Engineer: The target is a YlbF family regulator from Bacillota: MTDVDKSIVELAKSLGEDLADTEEFKQKQESEEVLRQNEEARKLVKEFKNLKNSFERMERLGAALTDKNRQQLKDAEEKAMQHPMVKEWYEKSQNFYDLVIKVNEKMQEMMINSTKK

The starting design is a 73-residue minibinder: ERERERERRRRMMEAFLIIMILFMIFEQNLIKYVEENGGDSEEAKKEIKEIMKVFNKAFRKALEDMEWDLIAD

Co-folded model of the target and the binder:
Amino acid sequence: MTDVDKSIVELAKSLGEDLADTEEFKQKQESEEVLRQNEEARKLVKEFKNLKNSFERMERLGAALTDKNRQQLKDAEEKAMQHPMVKEWYEKSQNFYDLVIKVNEKMQEMMINSTKK
Amino acid sequence: ERERERERRRRMMEAFLIIMILFMIFEQNLIKYVEENGGDSEEAKKEIKEIMKVFNKAFRKALEDMEWDLIAD
Repeated sequence: MTDVDKSIVELAKSLGEDLADTEEFKQKQESEEVLRQNEEARKLVKEFKNLKNSFERMERLGAALTDKNRQQLKDAEEKAMQHPMVKEWYEKSQNFYDLVIKVNEKMQEMMINSTKK
Repeated sequence: ERERERERRRRMMEAFLIIMILFMIFEQNLIKYVEENGGDSEEAKKEIKEIMKVFNKAFRKALEDMEWDLIAD
């Protein structure tokens, strides 16, 4: 591993630590804990995951999803999202992902600028 | 219980890092290809912006899929 490679790893560690310190991440983690302690919320999420996994397995085996299958998945997602703890977790997660995507966009911009030299 | 939570956080961080690294490498190779063939042309700039949009959308999708799997576990 070169000295440059080690420097990049150190930057990644620092970035991870900084991301974990953000309010967005803390709120995401808090909403996750609340959701996990609620049996009804967990059941709804598990029902959606099980349906999604079933359809993903069908596609891996070569079957195409029908419009009915896609509607079933959408309905299960909406049912889970009607639960306030699932909705809160989803929204807080989206806020954190907005931040992660902005960080990724900046890295893309800097890599593009470097190749123009 | 505590071990399960620690392992879940570890898997989330590993998946996040892997997804970021793979997206950066693949995207950099595509952008490099476009610049080698188009330089600073307006068509190359537009293509790079489209590449970035497609990868950001896929990146968000991968993160969302990971989160649904982890929260259900």

What does the site look like?

Analyst: It is mostly helical, with nonpolar target residues such as W89, V100, M107 and I112 among charged ones such as E32, R36 and D98. The binder meets it with two helices. All structures and binding effects here come from computation, not measurement.

Engineer: What does M20->L + F26->I + I71->L do to the binder?

Analyst: Predicted binding is about the same, so the start remains the working design. In helix 2, L71 keeps isoleucine's contacts and adds target V45 and a backbone hydrogen bond to R36, without evident net benefit. In helix 1, neither L20 nor I26 steadily touches the target.

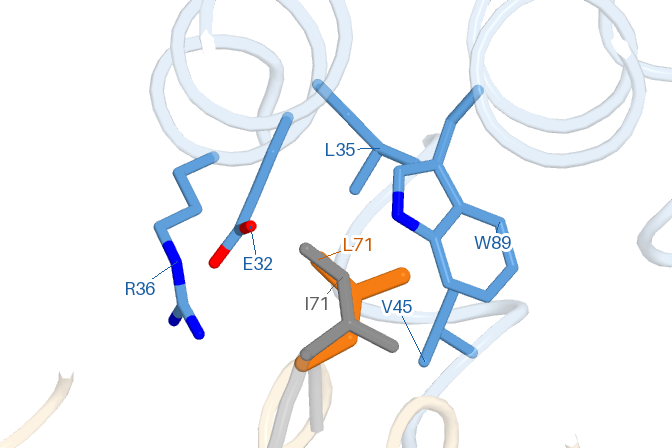
I71->L with the old side chain gray, the new one orange, and target E32, L35, R36, V45 and W89 blue. Dashes in these pictures mark polar contacts in a single prediction; the text goes by what most predictions agree on, which may be fewer bonds.

Engineer: And E64->D, in helix 2?

Analyst: It makes no real difference to predicted binding and is set aside. The shorter acid still hydrogen-bonds to target Q94 and trades packing on Y97 for a hydrogen bond to Y90, perhaps an even exchange.

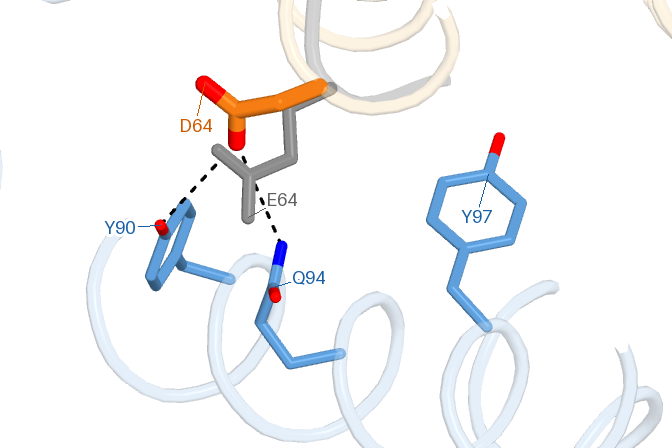
E64->D beside target Y90, Q94 and Y97.

Engineer: How about R8->F + E27->H + I71->E?

Analyst: That variant is predicted to bind worse, with no reliable placement on the target. Glutamate at 71 would put charge against target L35 and W89, near acidic E32. Helix 1 could also lose E27's hydrogen bond to target Q108, so the cause is unresolved.

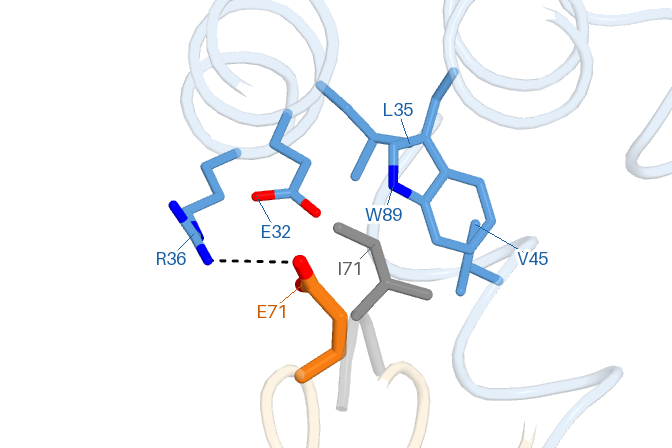
I71->E among target E32, L35, R36 and W89.

Engineer: What happens with M12->Q + F59->L + L70->E?

Analyst: Predicted binding is stronger, and this becomes the working design. In helix 1, M12 only grazes target Q29, whereas glutamine's amide hydrogen-bonds to Q29 and E32, plausibly suiting that polar patch. In helix 2, L59 packs against target I101 and N104 where phenylalanine meets V100 and N104, and E70 retains the backbone hydrogen bond to target R36. No single mutation can take the credit.

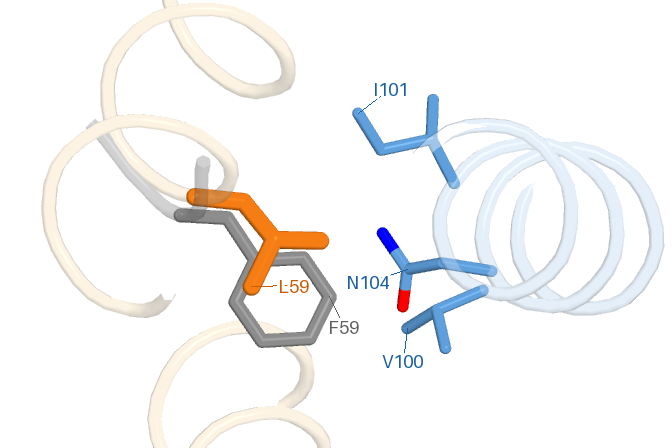
F59->L beside target V100, I101 and N104.

Engineer: From there, R8->E + L63->A + I71->K?

Analyst: Predicted binding is far weaker, and the complex is uncertain. Alanine probably gives up much of L63's packing from helix 2 onto target Y97 and V100, while K71 would bring charge into a largely nonpolar pocket beside target R36. Any attraction between binder E8 and that arginine seems insufficient.

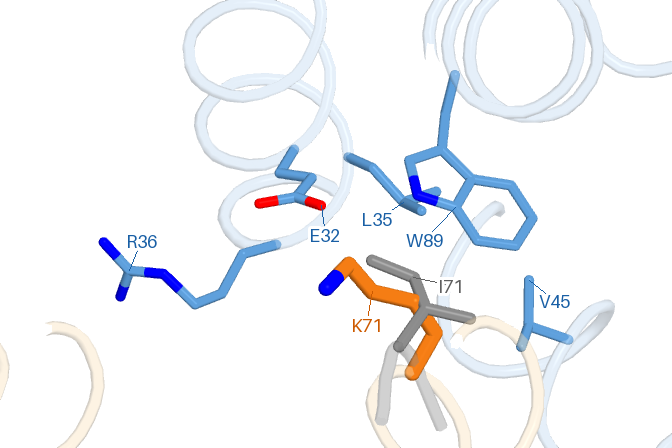
I71->K among target E32, L35, R36 and W89.

Engineer: What about R60->Q alone?

Analyst: It is predicted to bind worse, without a dependable bound structure. R60, in helix 2, forms a salt bridge with target D98, hydrogen-bonds to Q94 and lies against I101. Glutamine is shorter and neutral, so lost reach and charge are the likely explanation.

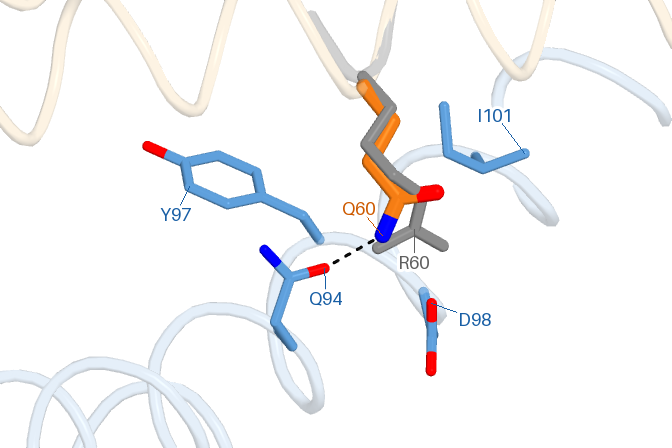
R60->Q near target Q94, Y97, D98 and I101.

Engineer: And E27->Q?

Analyst: Predicted binding holds level, and the working design keeps E27. Its packing on target Q108 and M111 fades to a light touch with glutamine, while binder L30 picks up target I112. The charge at 27 appears dispensable.

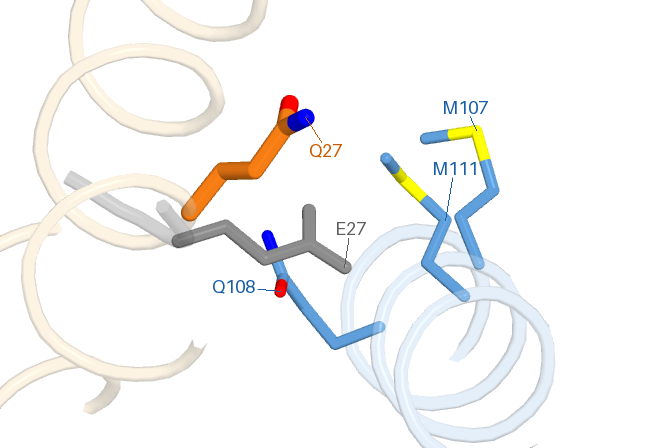
E27->Q beside target M107, Q108 and M111.

Engineer: How does M24->D + E64->R + E67->D fare?

Analyst: Worse in predicted binding, with no trustworthy arrangement to inspect. In helix 1, D24 would offer charge to nonpolar target M107. In helix 2, R64 may disturb contacts with target Q94 and Y97, and shortening E67 may strain its salt bridge to target K28.

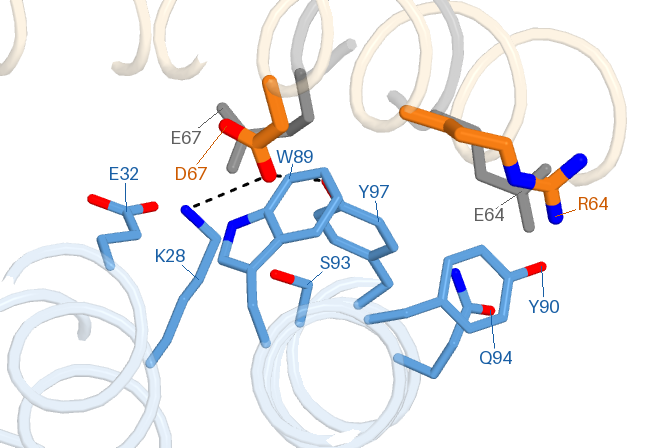
E64->R + E67->D near target K28, W89, Q94 and Y97.

Engineer: What comes of M20->L + M52->F + I71->L?

Analyst: This variant is predicted to bind far better and becomes the working design. M52, in helix 2, hardly reaches target E105 and Q108, but the bulkier F52 packs against Q108 and I112, with a backbone hydrogen bond to Q108. L20 adds target N104 to V100 and V103, and L71 again reaches target V45.

Engineer: Haven't both leucines appeared already?

Analyst: Yes, alongside F26->I, with no predicted gain. That suggests the aromatic ring at 52 matters, but the background differs too, so its effect is not isolated.

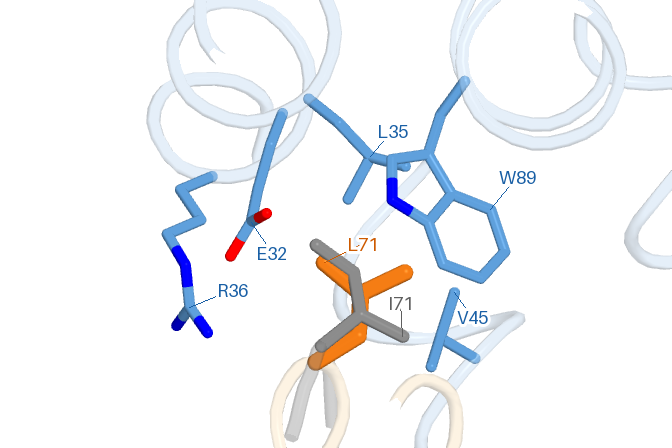
I71->L among target L35, R36, V45 and W89.

Engineer: What about E35->R + D40->G + L63->R?

Analyst: Predicted binding is much weaker, and the binder's placement is unclear. E35, in helix 1, rests on target T115, while the binder's loop residue D40 only brushes target K116. A plausible culprit is R63, which puts charge where leucine covers target Y97 and V100.

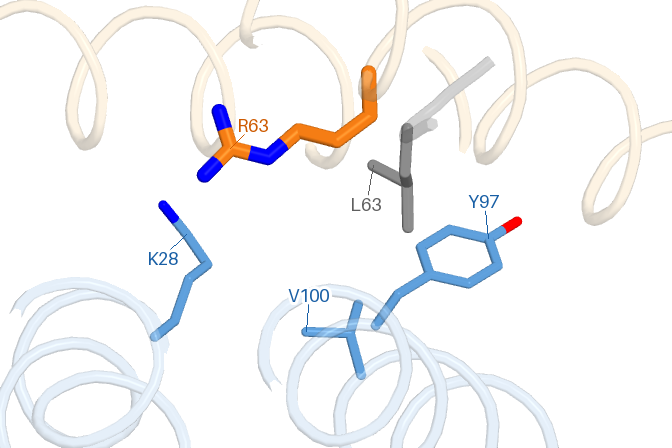
L63->R near target K28, Y97 and V100.

Engineer: And M24->V + E64->K + L71->I?

Analyst: It is predicted to bind far worse. The smaller V24 keeps target M107 but loses M111. K64 loses the hydrogen bond to target Q94 and most of the contact with Y97, and I71 no longer reaches target V45. Binder L20 also slips off target V100 and V103, so several losses may add up.

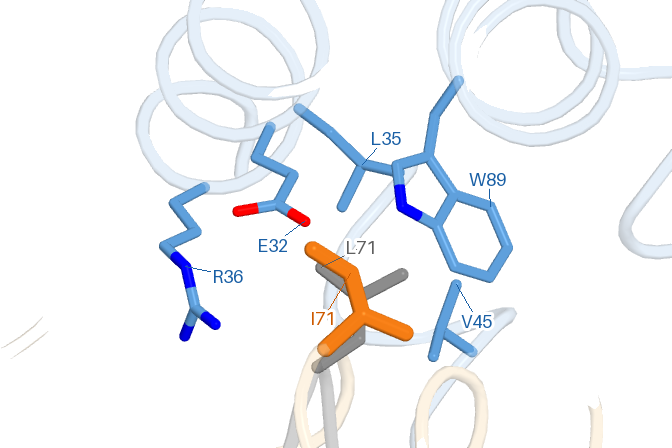
L71->I among target L35, R36, V45 and W89.

Engineer: What does K45->T + K49->I + D69->W do, all in helix 2?

Analyst: It leaves predicted binding far weaker, with no well-defined complex. Both binder lysines lie against target I112, and shorter, branched replacements may lack the reach of their long carbon chains. Tryptophan may also crowd the spot where D69 meets the target's own K49.

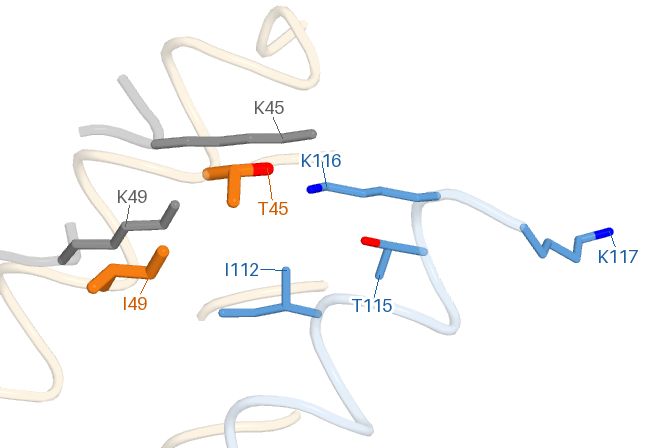
K45->T + K49->I near target I112, T115, K116 and K117.

Engineer: How about E35->L?

Analyst: Predicted binding is weaker. Leucine touches target T115 just as glutamate does, so the local contact doesn't explain it. Farther away, binder M13 loses target F96, and binder L20 loses target V100 and V103, suggesting a shift in how helix 1 sits.

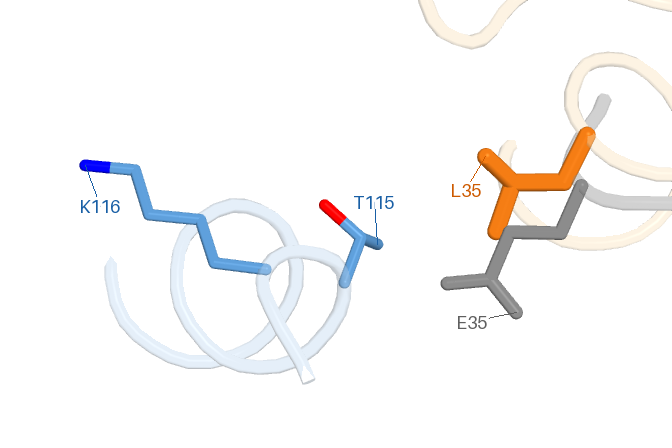
E35->L beside target T115 and K116.

Engineer: And D40->F + L63->T + D65->E?

Analyst: The variant is predicted to bind much worse and cannot be placed reliably. Small, polar threonine probably covers target Y97 and V100 poorly. E65 keeps its charge, but the extra length could upset the salt bridge to target K52, and the loop mutation's share is unknown.

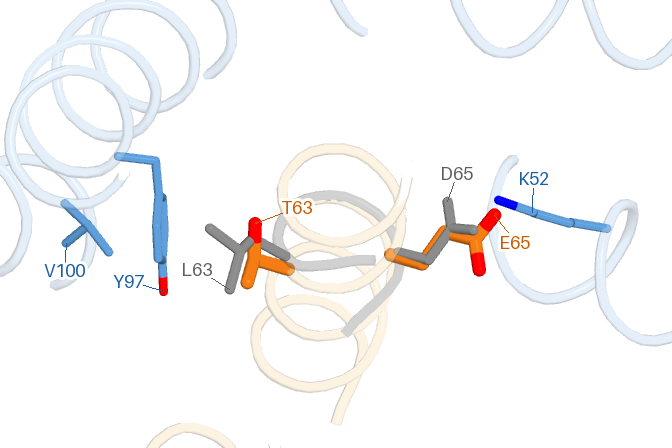
L63->T + D65->E near target K52, Y97 and V100.

Engineer: What happens with M24->F?

Analyst: Predicted binding is essentially unchanged, so M24 stays. Phenylalanine meets the same target methionines, M107 and M111, suggesting that either large nonpolar side chain serves.

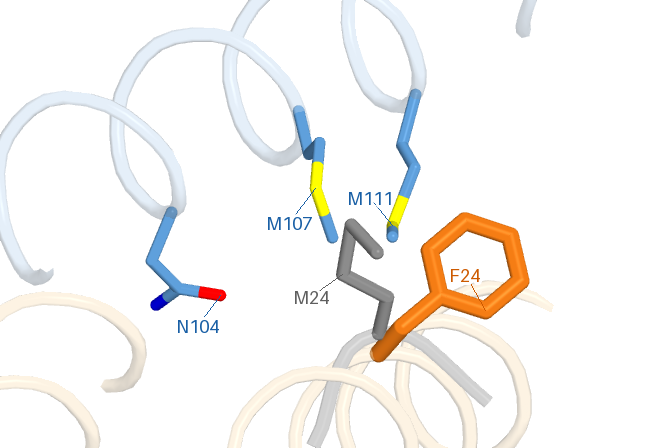
M24->F beside target N104, M107 and M111.

Engineer: And R9->M, in helix 1?

Analyst: It is predicted to bind better and joins the working design. Both side chains lie against target Q29, so that contact offers no clear explanation. Elsewhere, R60 gains packing on target Y97 and E64 a hydrogen bond to target Y90, possibly reflecting better overall seating.

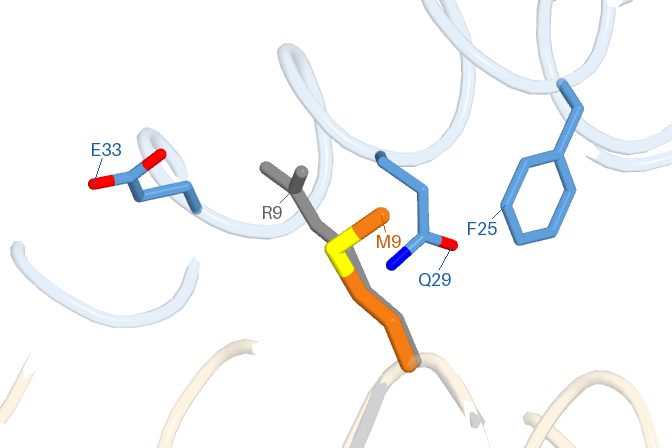
R9->M near target F25, Q29 and E33.

Engineer: Which design comes out best overall?

Analyst: The one carrying R9->M + M12->Q + M20->L + M52->F + F59->L + L70->E + I71->L. Its interface is confidently modelled, and predicted binding is far stronger than at the start: ERERERERMRRQMEAFLIILILFMIFEQNLIKYVEENGGDSEEAKKEIKEIFKVFNKALRKALEDMEWDELAD

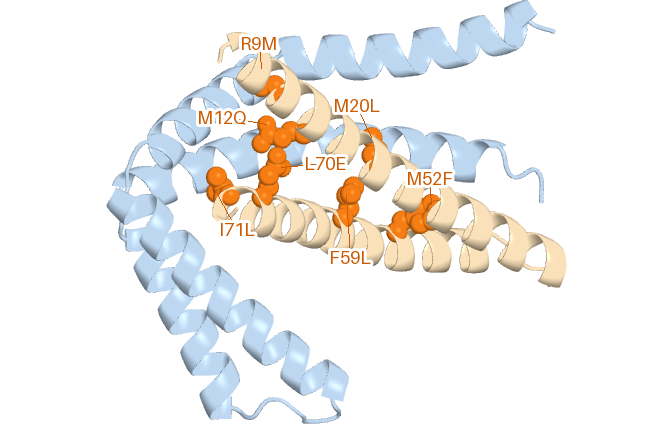
The final complex, with the target pale blue, the binder pale orange and side chains that differ from the start as orange spheres.

Engineer: So what does this target want from a binder?

Analyst: The predictions favor substantial nonpolar side chains along both helices. Helix 1 sets L20 on target V100 and V103, and methionine or phenylalanine at 24 on target M107. Helix 2 sets F52 on target Q108 and I112, L59 on target I101, and L63 on target Y97 and V100. Binder L71 and the unvaried W68 both meet target V45 and W89.

Around that core, they favor matched polar partners: R60 for target D98, Q12 for target Q29 and E32, either acid at 64 for target Q94, and D65 and E67 for target K52 and K28. Single mutations support arginine over glutamine at 60, methionine over arginine at 9, and glutamate over leucine at 35.

The predictions argue against charge at 24, 63 or 71, and against shrinking 24, 63 or the lysines at 45 and 49. Those warnings come from combined mutations, so each position's share remains an inference.